Designing a minibinder against a Paraburkholderia DUF4148 domain-containing protein

How does a binder cover a surface that is part oily and part charged? This largely helical site on a DUF4148 domain-containing protein from Paraburkholderia mixes leucines and alanines with arginines and acids. Burying the first kind is rewarding, while the second gives up its water reluctantly. All structures here are modeled, and every effect on binding is a prediction.

Target: MQRQSIKTASLSFGVALVVATSAHAAPDYADLACQAEAHSAQAIARDRDAGVSKESELRKIMLESEQMPYETAMRARAELPAFVNGLYGKYANVPATDVYPKYLAYCRGQLAKGRGAQ

Starting binder, two helices joined by a loop: MSEEEREIEEAIREVREIIAELTFLLYIMLFPVGTSVNGKASEEEREFAREMKKAIKPLKEMLKELKRMREELR

Here is the predicted structure of the unmutated complex.
Amino acid sequence: MQRQSIKTASLSFGVALVVATSAHAAPDYADLACQAEAHSAQAIARDRDAGVSKESELRKIMLESEQMPYETAMRARAELPAFVNGLYGKYANVPATDVYPKYLAYCRGQLAKGRGAQ
Amino acid sequence: MSEEEREIEEAIREVREIIAELTFLLYIMLFPVGTSVNGKASEEEREFAREMKKAIKPLKEMLKELKRMREELR
């Protein structure tokens, strides 16, 4: 009875992913997270560069989070304000067109440090 | 709990966490775009969203299989 278990090798998450990826490379989920965050940061920076106040941007996040599932909304309200505060404060001089590539490079650099020799 | 049951429970938890993370990232990418002054997702953003949805689907199927395996342990 091994057809659906993909052999006994599927007993752990790491082994299950290896079986799923032995025919094709699995997505790099951590890199996908970097890309998603970079897109989000650039969207916020586009609002900033269009003249949206910091306070109005924070209010938009709160209103839009009401349309998300509960746990997603909680994380958005915990995490997106930090992007807003940074983009309107310390990184206010970074134009929106530069935000995506700069955040992506930073995020990938942090990911490489967590993976050791990368 | 047997070692096999423990490994399956760990795998379920890990897969569920990855699904939850990808789902969260999909929402935060799409919703900030929807709050933008211009109000439109770019084609790059829409294509990335489709890629994330494609990555989530096989994880959901794996989660179903792991749950089935758990039910079969006695």

Each mutant is built from and compared with the parent sequence, the best design so far.

Would V15T, in the binder's first helix, be considered affinity-maturing? Result: no, predicted affinity stays flat. Valine makes no steady contact, and the similarly sized threonine only grazes the target's Val15. The parent sequence stays.

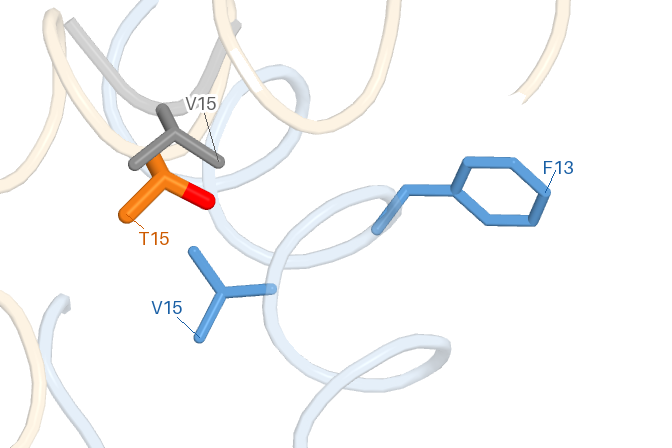
V15T near target Phe13 and Val15, with the old side chain gray, the new one orange and target residues blue. Here and below, any dashes link polar atoms that lie close in one sampled model; the text follows the consensus of the predictions, so the two can differ.

What's the verdict on F48L with E65D, both in the second helix? Result: unfavourable, with weaker predicted binding. The binder's Phe48 lies against target Leu32, Gln35, Ala36 and His39, while its Glu65 has no steady partner. The mutant cannot be placed reliably. Losing the broad ring is the likelier cause, though neither edit is tested alone.

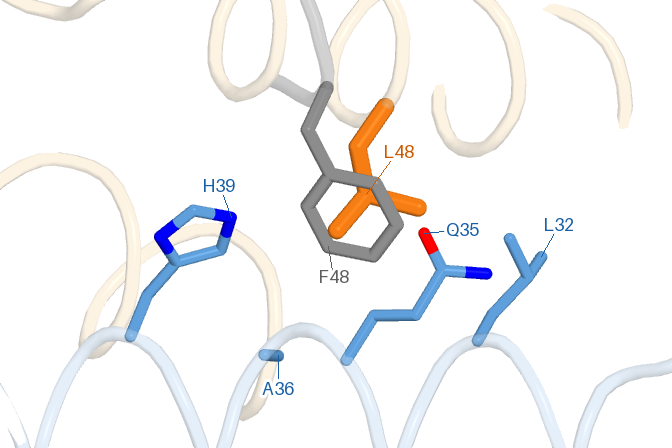
F48L with target Leu32, Gln35, Ala36 and His39.

Is V15F with L22Y deleterious to binding? Result: yes, the predicted loss is large. The binder's Leu22 rests on target Tyr29, while position 15 has no steady contact. Either new ring might crowd the first helix, but without a trustworthy pose we cannot tell.

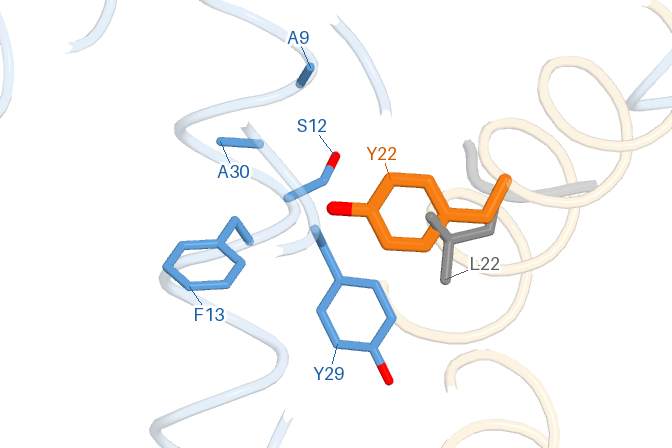
L22Y with target Phe13, Tyr29 and Ala30.

Would V15T with F24Q count as affinity maturation? Result: yes, predicted affinity improves. The binder's Phe24 lies on target Thr72, Arg75 and Glu79, a polar setting for a greasy ring. Glutamine keeps Thr72 and Arg75 and hydrogen-bonds to the arginine, while a shift brings binder Leu25 and Ile28 against Arg75 too. Since V15T alone is neutral, F24Q probably drives the gain. Both edits enter the parent sequence.

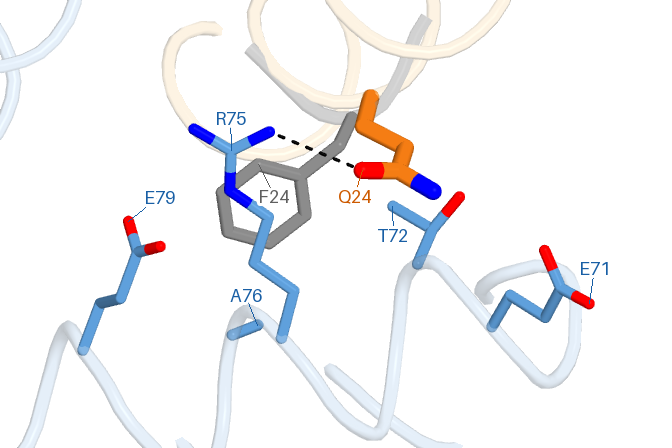
F24Q with target Thr72, Arg75 and Glu79.

What's the verdict on K40Q with F48S? Result: unfavourable, with much weaker predicted binding. The binder's loop residue Lys40 has no steady contact, whereas little serine could hardly cover the patch beneath Phe48. No dependable pose emerges, so suspicion of position 48 remains an inference.

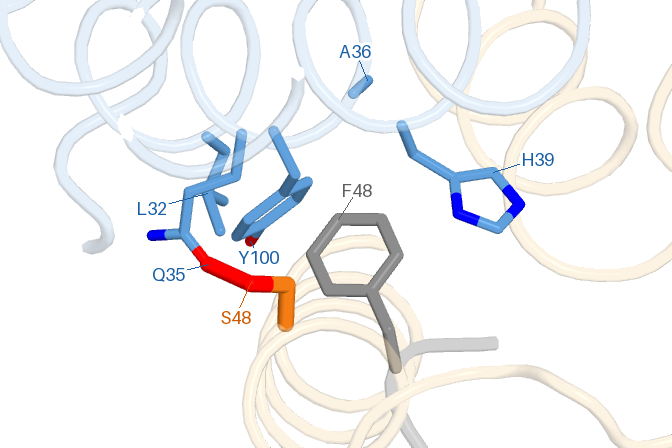
F48S with target Leu32, Gln35, Ala36 and His39.

Is F31M, late in the first helix, deleterious? Result: no, it is predicted to be highly advantageous. Phenylalanine touches target Glu64, Gln67 and Met68. Methionine keeps Glu64 and Met68, adding Ser65 and Leu80, and the binder shifts so that its Val33 meets target Lys60 and Ile61. A flexible chain plausibly reaches hydrophobic surface that the rigid ring cannot. F31M is carried forward.

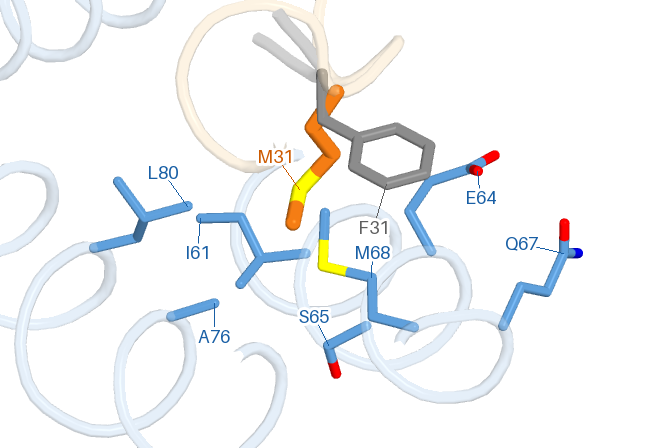
F31M with target Glu64, Ser65, Met68 and Leu80.

Would the loop edit N38R mature affinity? Result: no, it sharply erodes predicted affinity. Asparagine has no steady partner, while arginine lies against target Arg46, pairing like charges. That repulsion may explain the shifted pose, in which binder Gln24 and Leu25 lose their packing on target Arg75.

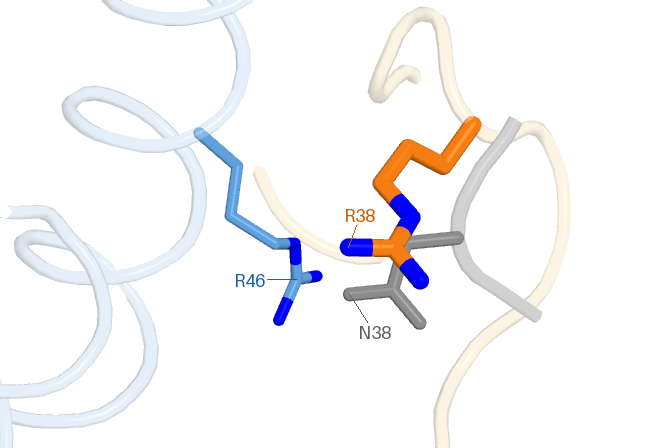
N38R beside target Arg46.

What's the verdict on M29F? Result: unfavourable, with far weaker modeled binding. The binder's Met29 touches target Ala36 and His39. Phenylalanine leaves His39 and spreads to Glu37, Ser40, Glu79, Leu80 and Phe83, but the binder moves, and its Gln24 and Leu25 again slip off Arg75. A well-surrounded ring apparently cannot repay the disruption elsewhere.

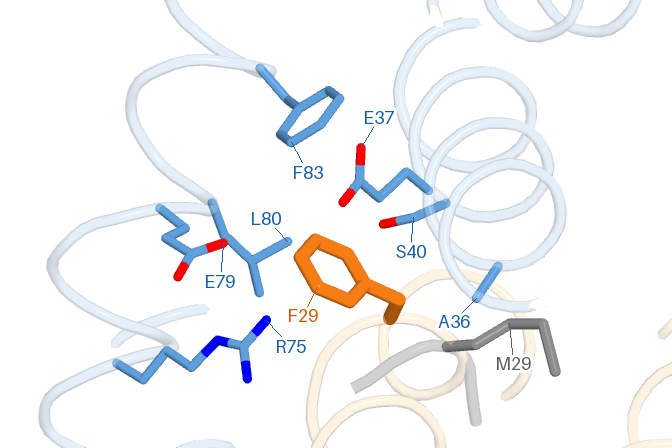
M29F with target Ala36, Ser40, Leu80 and Phe83.

Is M29F deleterious when paired with E51K? Result: yes, predicted binding falls. The ring makes the same contacts, and the same packing on Arg75 is lost. In the second helix, Glu51 has no steady partner, but Lys51 touches target Leu32 and hydrogen-bonds to Gln35, perhaps explaining why the loss is milder than with M29F alone.

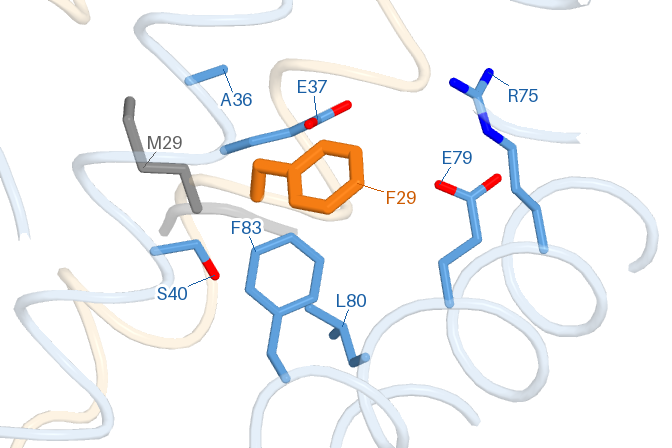
M29F with target Glu37, Arg75, Glu79 and Phe83.

Would Q24Y with M29F be considered affinity-maturing? Result: no, predicted affinity drops steeply. The binder's Tyr24 gives up target Thr72, keeps Arg75 and hydrogen-bonds to Glu79, while its Phe29 retains only Ala36. Binder Leu25 and Ile28 leave Arg75. Tyrosine offers no rescue, but its own effect is not isolated.

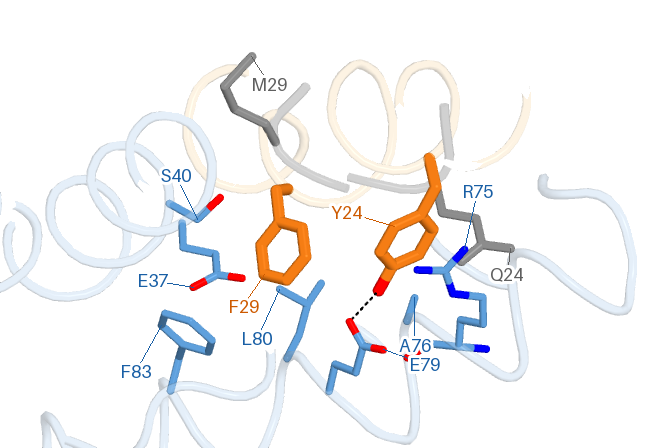
Q24Y and M29F with target Arg75, Glu79 and Leu80.

What's the verdict on F48E with A55M? Result: unfavourable, with a large predicted loss. Glutamate puts charge where the binder's ring covers target Leu32 and Ala36, and methionine enlarges an alanine that just skims target Pro27, Tyr29 and Leu32. The pose becomes uncertain, as in every mutant replacing Phe48, although each carries a second edit.

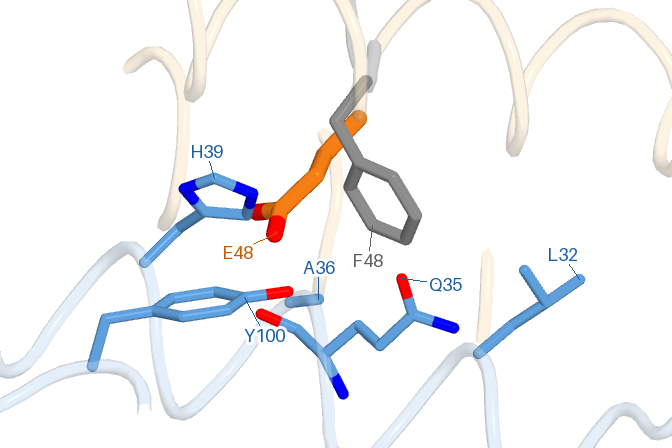
F48E, laid onto the earlier design's pose, with target Leu32, Gln35, Ala36 and His39.

Is L25Y deleterious? Result: yes, modeled binding weakens. Leucine touches target Ala33 and Arg75. Tyrosine keeps both, adds Ala36 and Glu37, and hydrogen-bonds to Glu37 and Arg75. Binder Gln24 loses its packing on Arg75, but the contacts do not fully explain the decline.

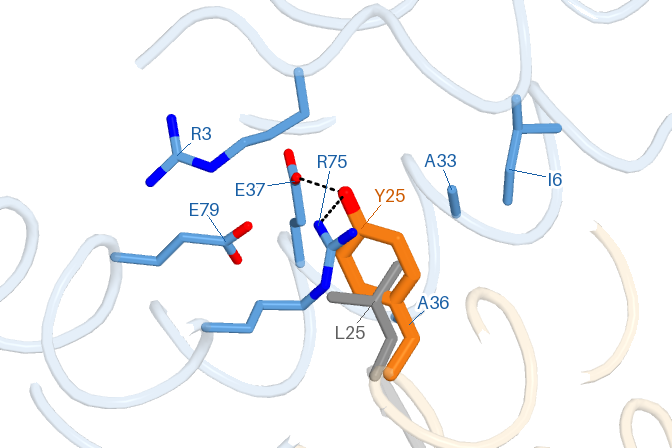
L25Y with target Ala33, Ala36, Glu37 and Arg75.

Would E3M with A41P mature affinity? Result: no, predicted affinity stays about level. These positions, near the binder's start and in its loop, make no steady contact before or after. The parent sequence is unchanged.

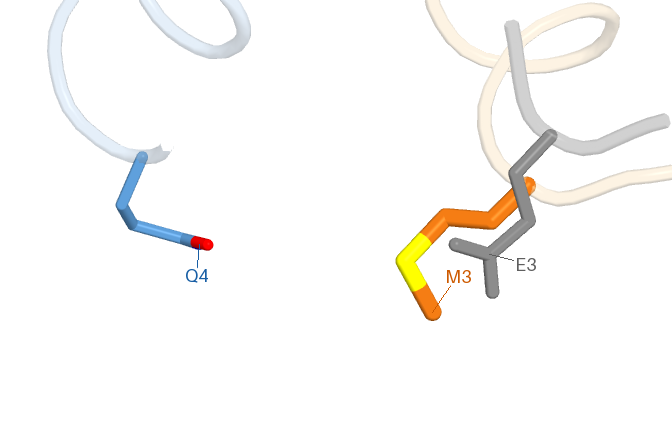
E3M with target Gln4.

What's the verdict on L59Y? Result: unfavourable, with much weaker binding expected. Leucine, in the second helix, rests on target Tyr29, whereas the new tyrosine meets Pro27 instead. The binder shifts, and its Ile18 also loses Tyr29, suggesting that the larger side chain unsettles this hydrophobic cluster.

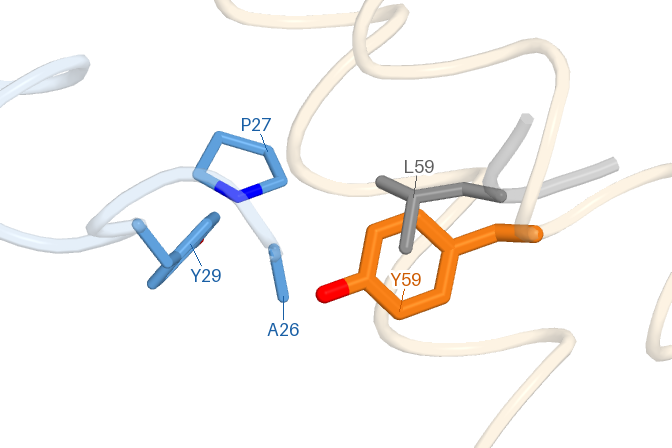
L59Y with target Ala26, Pro27 and Tyr29.

Is I8V with P32L deleterious? Result: no, the pair is predicted to be advantageous. Binder position 8 has no steady contact either way. Proline at 32 touches target Glu64, while leucine, in a shifted pose, reaches Ser40, Ile44, Ile61 and Leu80. Filling this mostly hydrophobic patch is the likely benefit, though P32L is not tested alone. Both edits join the parent sequence.

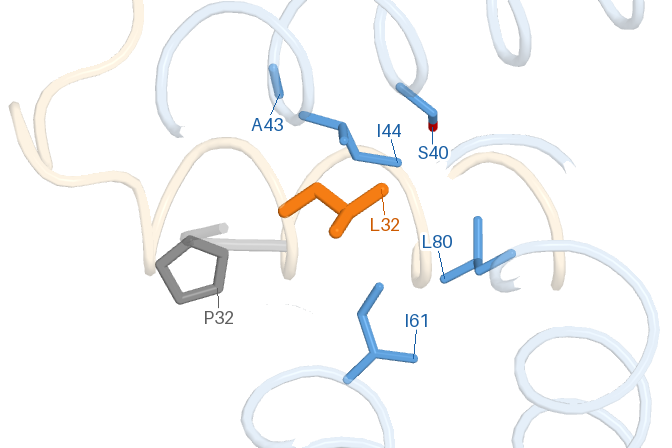
P32L, with the old binder laid onto the new pose, among target Ser40, Ile44, Ile61 and Leu80.

Would E14A with E21N be considered affinity-maturing? Result: no, predicted affinity holds steady. Binder position 14 has no steady partner, and position 21 trades its salt bridge with target Arg75 for a hydrogen bond. The charge seems dispensable here. Neither edit is kept.

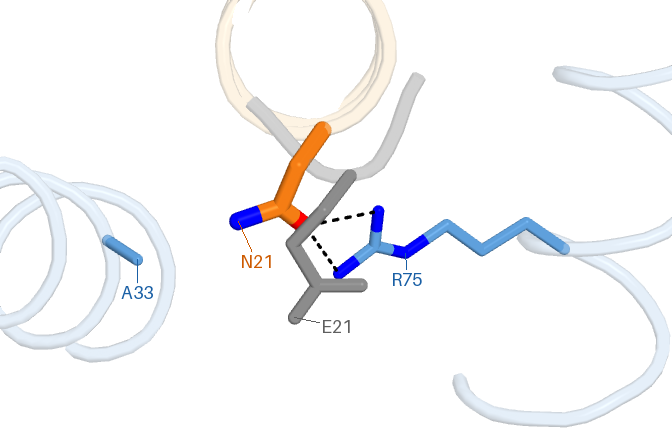
E21N with target Ala33 and Arg75.

What's the verdict on E51F with P58Y? Result: neutral, with predicted binding essentially unchanged. The binder's Phe51 keeps glutamate's contact with target Leu32 and adds Pro27, while Tyr58 brushes target Val19, Ser22 and Tyr29, where proline makes no steady contact. Binder Glu21 loses its salt bridge to Arg75, perhaps offsetting these gains. The parent sequence stands.

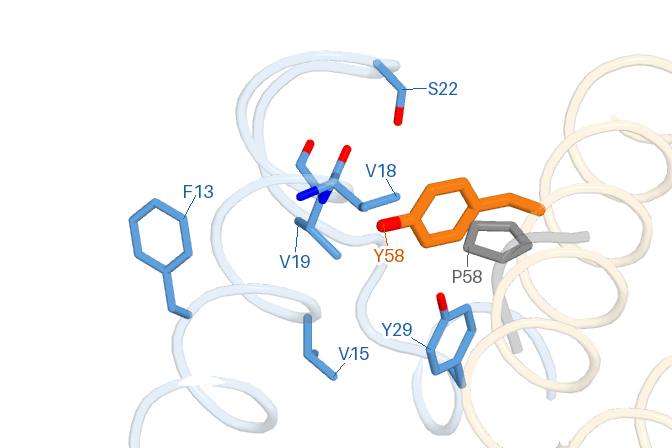
P58Y with target Val19, Ser22 and Tyr29.

The best design carries I8V, V15T, F24Q, F31M and P32L. It has a confidently modeled interface and is predicted to bind far better than the start.

Final binder: MSEEEREVEEAIRETREIIAELTQLLYIMLMLVGTSVNGKASEEEREFAREMKKAIKPLKEMLKELKRMREELR

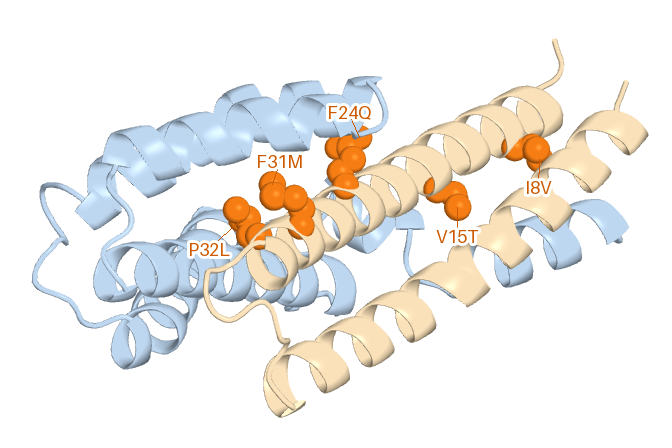
The final complex, target pale blue and binder pale orange, with side chains that differ from the start as orange spheres.

So what does this target want? The predictions favor flexible or branched hydrophobic side chains at binder positions 31 and 32, methionine near target Met68 and leucine against Ile44, Ile61 and Leu80. They favor keeping binder Phe48 over target Leu32, Gln35, Ala36 and His39, and aliphatic residues at binder positions 18, 22 and 59 around target Tyr29. Target Arg75 appears best served by polar partners at 21 and 24, with binder Leu25 and Ile28 packed alongside.

The predictions disfavor aromatic rings at binder positions 25, 29 and 59, arginine at 38 beside target Arg46 and, less certainly, tyrosine at 22. Added contacts count for little in these models when they displace the packing around target Arg75 or Tyr29.